The target is a GFA family protein from Gammaproteobacteria, or possibly one domain of it: MSSKYGGCACGSVRYKVSGNPLSVHACHCTDCQTLSGSAFGLSMLLNAADIELTRGEPGINDFTASRDRMLRHYCPDCGVALWFSSPGDSSIVAVKPGTLDDTSSLRPIAHMWVRSAQPWLQLGDDVPVFQEQPTLAELLELAKKAGFG

The starting design is a 67-residue minibinder: NPPYTEEDFLAEAREIVKEFKKEHPGATAVEFEKEAKEKAKEILKEHPDFVFSPIAIVINLILIFLQ

Here is the predicted structure of the unmutated complex.
Amino acid sequence: MSSKYGGCACGSVRYKVSGNPLSVHACHCTDCQTLSGSAFGLSMLLNAADIELTRGEPGINDFTASRDRMLRHYCPDCGVALWFSSPGDSSIVAVKPGTLDDTSSLRPIAHMWVRSAQPWLQLGDDVPVFQEQPTLAELLELAKKAGFG
Amino acid sequence: NPPYTEEDFLAEAREIVKEFKKEHPGATAVEFEKEAKEKAKEILKEHPDFVFSPIAIVINLILIFLQ
Repeated sequence: MSSKYGGCACGSVRYKVSGNPLSVHACHCTDCQTLSGSAFGLSMLLNAADIELTRGEPGINDFTASRDRMLRHYCPDCGVALWFSSPGDSSIVAVKPGTLDDTSSLRPIAHMWVRSAQPWLQLGDDVPVFQEQPTLAELLELAKKAGFG
Repeated sequence: NPPYTEEDFLAEAREIVKEFKKEHPGATAVEFEKEAKEKAKEILKEHPDFVFSPIAIVINLILIFLQ
């Protein structure tokens, strides 16, 4: 896969993605609405080996939301979240793919937690929707069918 | 004790998947996920300093299963 570049809003922190993502999916849970300040959170799962910094260094928030402890990697200058990781896990990250330079081909392979989705959204019927969270096997199998993995 | 490496894990994971597919011909990844969760617990019990979290182990087992 070709390399993709991204970064924060102010340019202080930049990164490069060199691998094929494991998944790109949309979560409509209320934590993801809060964390994104938007209708949903889009996440791109990657092997950590497939992302590298090209400029600056993110700050890290270590916190708990709804019983999930997470590390939020963000630009210290402008505050934009770049990716999330789990404490004690060095192998998988969830990039916020809206921070990529080119977002024109981004499409989620699934929508989850749609039971709390904002009601004005029309999600279409071209990708699966889940009222709550799919299993990892369900998500990864859908991602593989969509060309990820 | 030599450290349990990612290479060691991947070799063990391939064997776990191979054995499961022999015992359960035609099983889906959804059906395998329960086994993957149990194996992740066993691996971390035997190798508590392994650098993968339980979720990362399960993700990798499922990815190997889907190959």

The site combines a target helix, bearing Leu136, Ala137, Leu140, Glu141 and Lys144, with a loop running from Gly88 to Ser91. The binder's third helix lies against the target helix, its second helix supplies Glu33 near target Thr135, and its Phe52 and Ser53 meet the loop.

All structures and outcomes here are computed predictions, untested by experiment. Each variant is compared with the parent sequence, meaning the best design so far.

## Positions 53 and 66

What happens when serine 53 changes to lysine and leucine 66 to glutamine?

The variant scores far below the parent sequence. Binder Ser53 normally hydrogen-bonds to target Asp89, while Leu66, on the third helix, rests against target Leu140 and Glu141. The variant has no reliable placement on the target. Losing a small hydrogen-bonding group or a nonpolar contact could each be responsible.

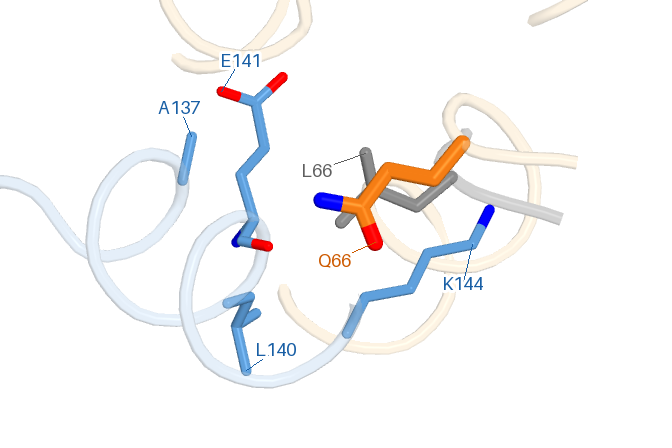
Leucine 66 to glutamine near target Leu140, Glu141 and Lys144, with the old side chain gray, the new one orange and target residues blue. These views use one predicted model apiece and draw its polar contacts as dashes; the discussion ignores those that don't recur across predictions.

## Positions 53 and 63

Does serine 53 to lysine help or hurt alongside leucine 63 to glycine?

The pair is expected to hurt. Binder Lys53 touches target Asp89 but forms no salt bridge, and serine's hydrogen bond is gone. Glycine gives up the third helix's contact from Leu63 to target Leu140 and may also loosen that helix. Binder Ile59 picks up target Ile92, apparently too little to compensate.

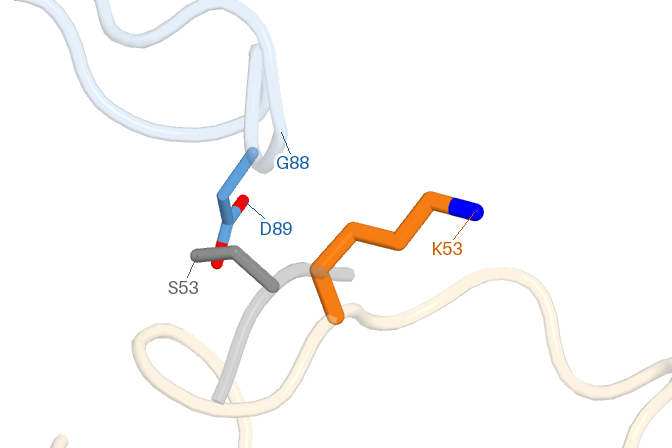
Serine 53 to lysine beside target Gly88 and Asp89.

## Position 51

How does valine 51 to aspartate fare?

It gives a poorer predicted binder. Val51, in a binder loop, only grazes target Gly88, Asp89 and Ser90. With aspartate, the backbone at this position hydrogen-bonds to Ser90, but the side chain finds no steady partner. The contacts alone do not explain the drop.

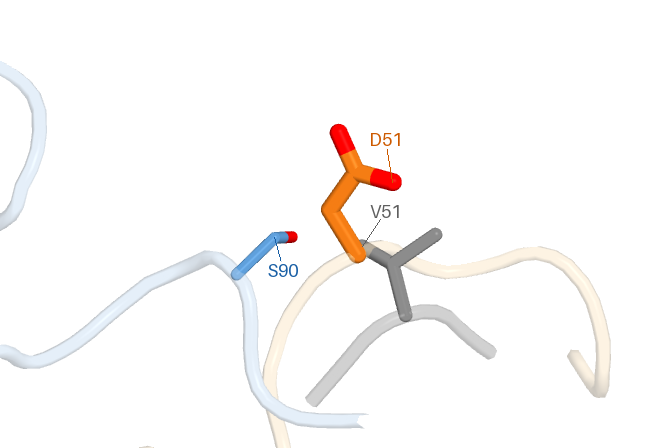
Valine 51 to aspartate next to target Ser90.

## Positions 33 and 56

What follows from glutamate 33 to serine together with alanine 56 to arginine?

The variant falls far below the parent sequence. Binder Glu33 hydrogen-bonds to target Thr135 and to the backbone of Leu136 and Ala137, while Ala56, on the third helix, lies just off target Asp89, Ser91 and Ile92. No dependable complex is predicted afterward. Serine may be too short to keep those bonds, or arginine too bulky for its space.

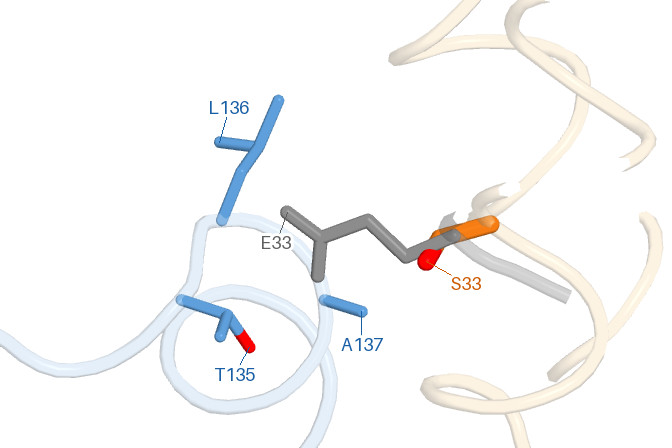
Glutamate 33 to serine by target Thr135, Leu136 and Ala137.

## Position 30

Is valine 30 to lysine an improvement?

No, it is expected to hurt. Val30, on the binder's second helix, hardly meets the target, whereas lysine forms a salt bridge with target Glu138. Binder Ile59 also gains target Ile92. However, binder Val58 loses target Leu136, Leu63 loses target Leu140, and Leu66 loses its backbone bond to target Lys144. An exposed salt bridge seems a poor trade for a well-seated third helix.

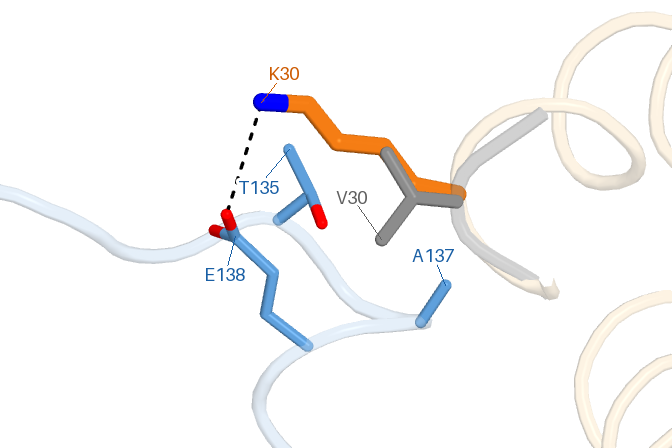
Valine 30 to lysine near target Thr135, Ala137 and Glu138.

## Positions 28 and 60

Where does threonine 28 to serine, combined with asparagine 60 to tyrosine, leave the design?

It scores above the parent sequence and replaces it. Binder loop position 28 stays clear of the target with either residue. Asn60, on the third helix, also makes no lasting contact, but tyrosine reaches across to lie against target Ser91 and Ile92, hydrogen-bonding to Asn47 and the Ser91 backbone. Binder Val51 gains a backbone-to-backbone bond with target Ser90. A ring with a polar tip suits this mixed surface, though the pair does not isolate its contribution.

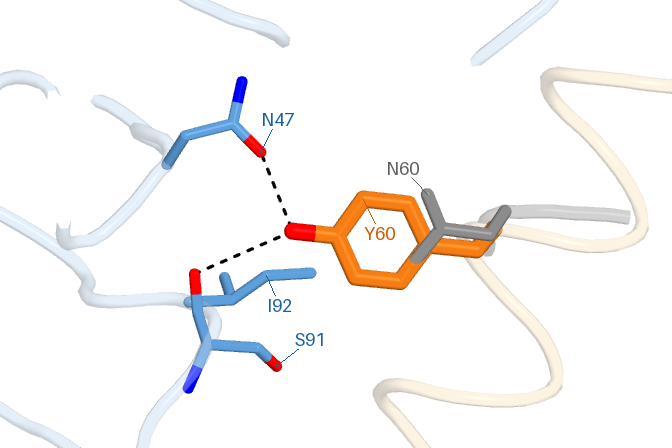
Asparagine 60 to tyrosine among target Asn47, Ser91 and Ile92.

## Positions 33 and 52

What is the effect of glutamate 33 to arginine with phenylalanine 52 to isoleucine?

The result is a much poorer predicted binder, with no trustworthy position on the target. Arginine donates hydrogen bonds, so it cannot replace binder Glu33 as an acceptor for the target backbone. Isoleucine also removes the loop ring that rests on target Ser91, so either mutation may contribute.

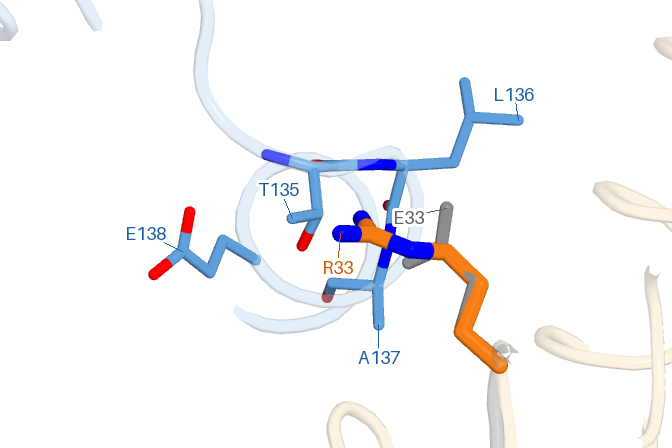
Glutamate 33 to arginine, overlaid on the parent's pose, near target Thr135 through Glu138.

## Position 59

How does the design respond to isoleucine 59 to histidine?

This mutation is expected to hurt greatly. Ile59, in the middle of the binder's third helix, touches target Ile92, Leu136 and Leu140. Histidine keeps only Leu136 of these and hydrogen-bonds to target Asp89. The binder shifts, its Ala29 and Val30 meeting the target helix while its Glu33 loses the bonds to the target backbone. A polar ring appears ill suited to this hydrophobic center.

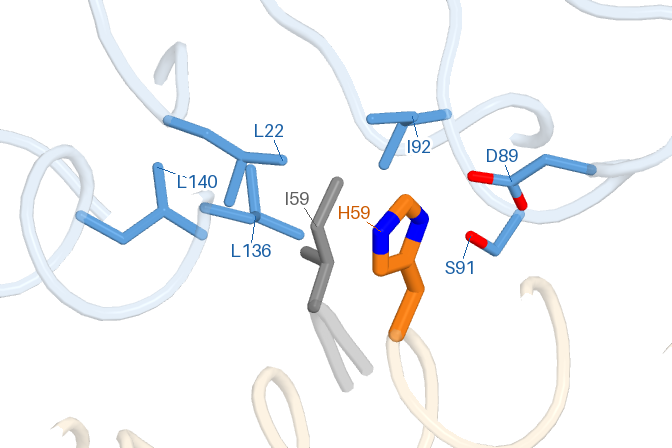
Isoleucine 59 to histidine amid target Asp89, Ile92, Leu136 and Leu140.

## Positions 29 and 56

What do alanine 29 to glutamate and alanine 56 to proline do together?

They score far below the parent sequence. Both binder alanines only skim the target, Ala29 at Ala137 and Ala56 around Ile92, yet the variant's placement becomes uncertain. Glutamate could be repelled by target Glu138 and Glu141, and proline could distort the binder's third helix.

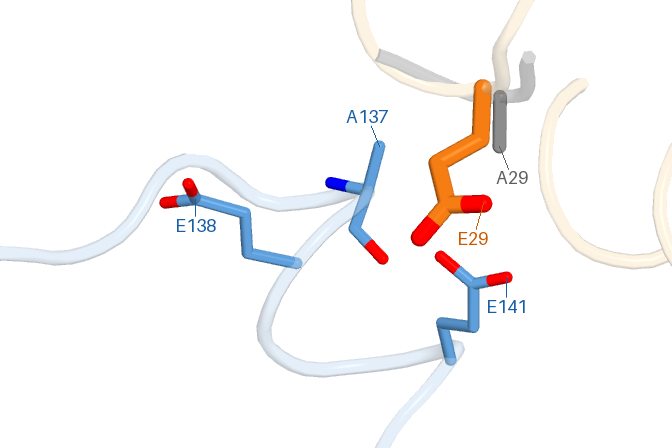
Alanine 29 to glutamate, overlaid on the parent's pose, near target Ala137, Glu138 and Glu141.

## Positions 52 and 63

Would phenylalanine 52 to arginine plus leucine 63 to tyrosine help?

The prediction is that they hurt badly. Binder Arg52 still touches target Ser91, but Tyr63 leaves leucine's partners, target Leu22 and Leu140, for target Gly149. Binder Tyr60 loses its hold on Ser91, and Val51 its bond to target Ser90. Tyrosine may not fit the space that leucine fills, although arginine could also unsettle the loop.

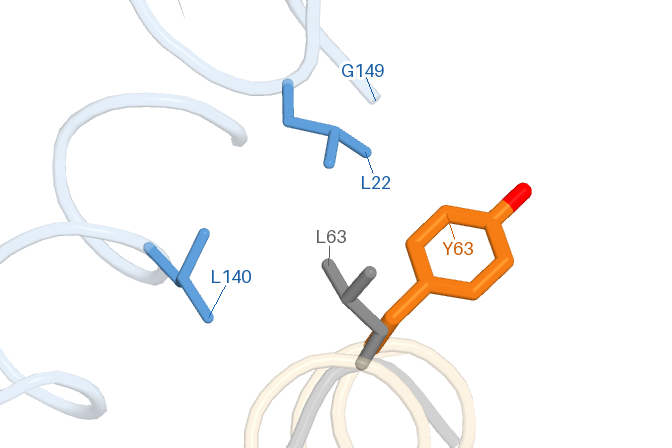
Leucine 63 to tyrosine with target Leu22, Leu140 and Gly149.

## Positions 33 and 58

How does glutamate 33 to lysine, paired with valine 58 to isoleucine, compare?

It is a far poorer predicted binder, and no convincing complex emerges. Binder Val58 sits against target Leu136, where isoleucine would add only a little bulk. Reversing the charge at binder position 33 and removing its hydrogen-bond acceptors looks the likelier cause, though the two are not separated.

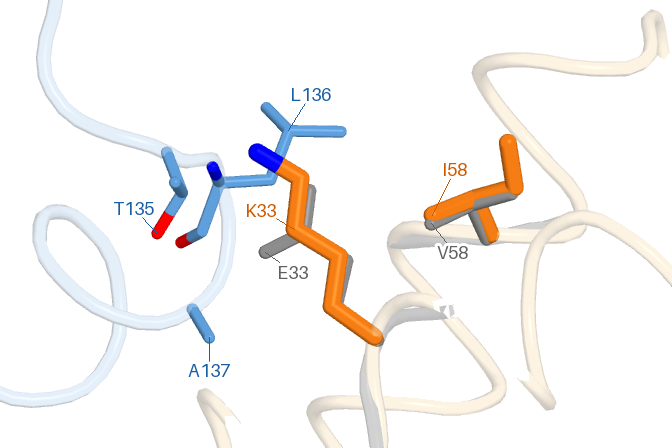
Glutamate 33 to lysine and valine 58 to isoleucine, overlaid on the parent's pose, by target Thr135, Leu136 and Ala137.

## Positions 66 and 67

At the binder's C-terminus, what comes of leucine 66 to valine and glutamine 67 to lysine?

The variant scores well below the parent sequence, a large drop. Both new residues hydrogen-bond through their backbones to target Lys144, which Val66 also touches. But leucine's packing against target Leu140 and Glu141 disappears, as does binder Val51's bond to target Ser90. Valine is probably too short here, and lysine puts a like charge near Lys144.

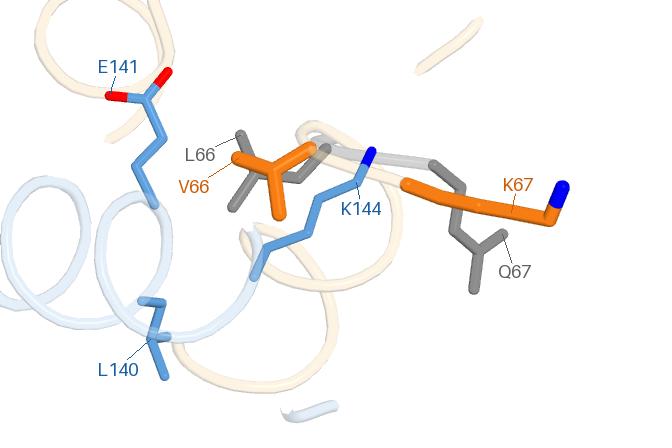
Leucine 66 to valine and glutamine 67 to lysine beside target Leu140, Glu141 and Lys144.

## Position 60

What does tyrosine 60 to leucine do?

It is expected to hurt severely. Leucine keeps none of binder Tyr60's contacts with target Asn47, Ser91 and Ile92. Binder Val51 also loses target Ser90 and Leu63 loses target Leu22, although Leu66 gains packing on target Lys144. This single mutation supports Tyr60 as an anchor and suggests that hydrophobicity alone is insufficient.

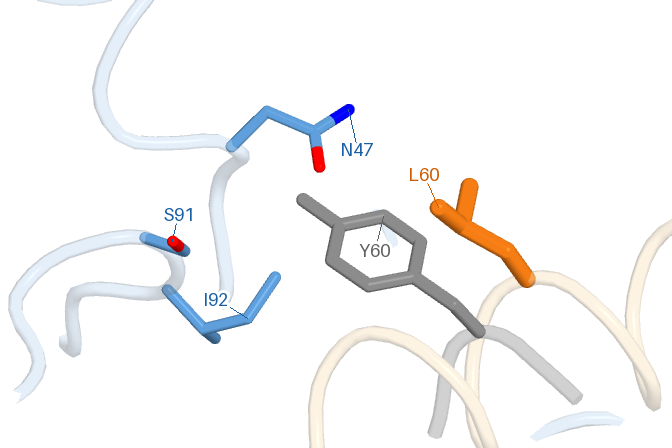
Tyrosine 60 to leucine facing target Asn47, Ser91 and Ile92.

## Positions 30 and 56

Does the design gain from valine 30 to threonine and alanine 56 to methionine?

No, it scores below the parent sequence. Both mutations turn glancing contacts into closer ones: binder Thr30 hydrogen-bonds to target Thr135, and Met56 lies against target Asn47, Ser91 and Ile92. Binder Ser53 and Ile55 add bonds to the target loop. Yet binder Glu33 loses its bonds to Thr135 and the Leu136 backbone, and Val51 its bond to Ser90. The new contacts seem to displace more valuable ones.

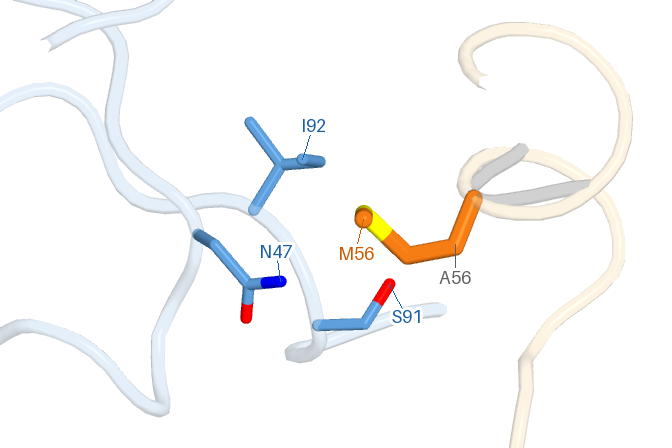
Alanine 56 to methionine, with the old binder overlaid on the new pose, near target Asn47, Ser91 and Ile92.

## Positions 6 and 60

What results from glutamate 6 to asparagine with tyrosine 60 to phenylalanine?

The pair makes a much poorer predicted binder, without a settled pose. Glu6, on the binder's first helix, merely brushes target Ser90. Phenylalanine keeps Tyr60's ring but lacks the hydroxyl for bonding to target Asn47 and Ser91. That loss is a plausible cause, though an effect from position 6 cannot be excluded.

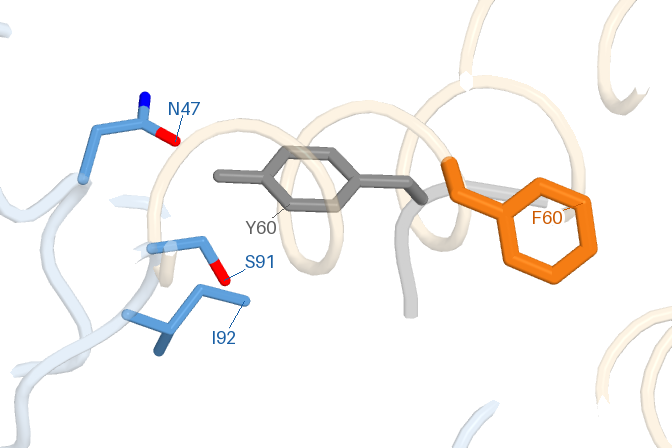
Tyrosine 60 to phenylalanine, overlaid on the parent's pose, by target Asn47, Ser91 and Ile92.

## Position 33

How does glutamate 33 to glutamine perform?

It scores far below the parent sequence, and the binder can no longer be placed reliably. Binder Glu33 sits at the start of the target helix, where the backbone NH groups of Leu136 and Ala137 welcome a negative charge. Glutamine has nearly the same shape but is neutral, suggesting that the carboxylate itself matters. That also fits the serine, arginine and lysine variants.

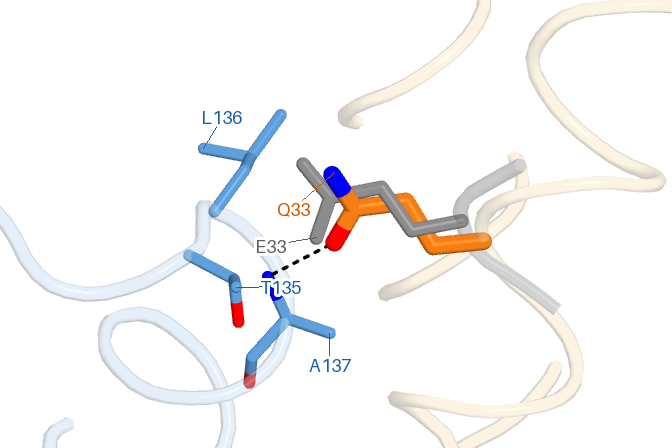
Glutamate 33 to glutamine at target Thr135, Leu136 and Ala137.

## Position 51

What does valine 51 to aspartate do in the current parent sequence?

Here it is expected to help, and the variant becomes the parent sequence. Binder Asp51 keeps valine's backbone-to-backbone bond with target Ser90 and adds packing and further hydrogen bonds, including from its side chain. Binder Ala56 now meets target Ile92. The same mutation scored lower before Ser28 and Tyr60 arrived, so Tyr60 may position the loop where aspartate can engage.

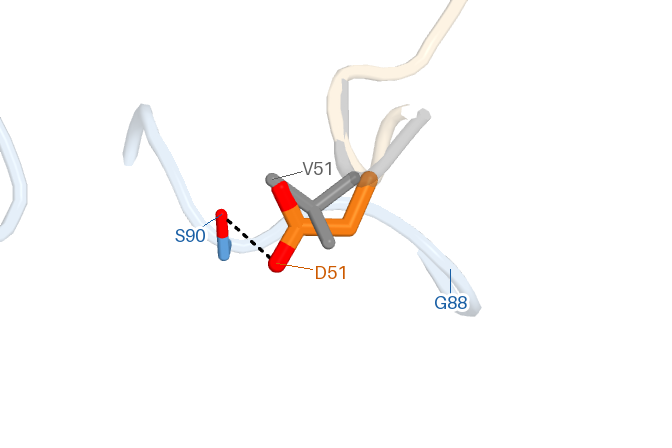
Valine 51 to aspartate beside target Gly88 and Ser90.

## Positions 55 and 61

How do isoleucine 55 to valine and leucine 61 to phenylalanine fare?

They give a better predicted binder, and both are kept. On the binder's third helix, position 55 only grazes target Leu136 and position 61 stays off the target, before and after. Binder Val30 gains contact with target Ala137, while the Ser53 side chain loses its bond to target Asp89. These contacts do not clearly explain the gain, which might come from packing within the binder.

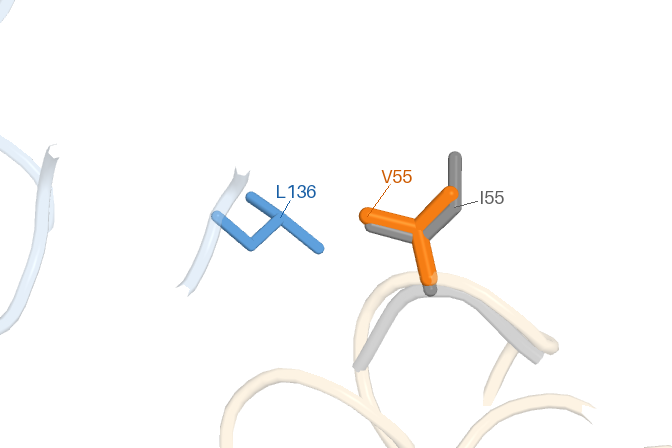
Isoleucine 55 to valine near target Leu136.

## What the target favors

This last variant is the best overall and scores far above the starting design, with a confidently predicted interface. It carries threonine 28 to serine, valine 51 to aspartate, isoleucine 55 to valine, asparagine 60 to tyrosine and leucine 61 to phenylalanine.

Its sequence is: NPPYTEEDFLAEAREIVKEFKKEHPGASAVEFEKEAKEKAKEILKEHPDFDFSPVAIVIYFILIFLQ

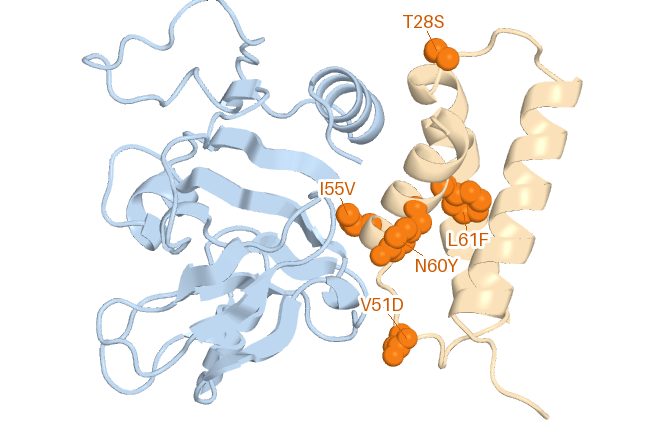
The final complex, with the target pale blue, the binder pale orange and side chains that differ from the start as orange spheres.

The predictions favor a hydrophobic face on the binder's third helix, with Val58, Ile59, Ile62, Leu63 and Leu66 covering target Leu136 and Leu140 and reaching Leu22 and Ile92. Two polar anchors flank it: binder Glu33, whose carboxylate caps the target helix, and binder Tyr60, which offers a ring and hydroxyl to target Asn47, Ser91 and Ile92. At the target loop, they favor keeping binder Phe52 and Ser53, and using Asp51 in the design that already has Tyr60.

They disfavor replacing either anchor, putting a polar ring at binder position 59, or adding contacts through position 30 at the expense of existing ones. Less certainly, because these mutations come in pairs, they favor keeping alanine at binder positions 29 and 56 and leucine at 63 and 66.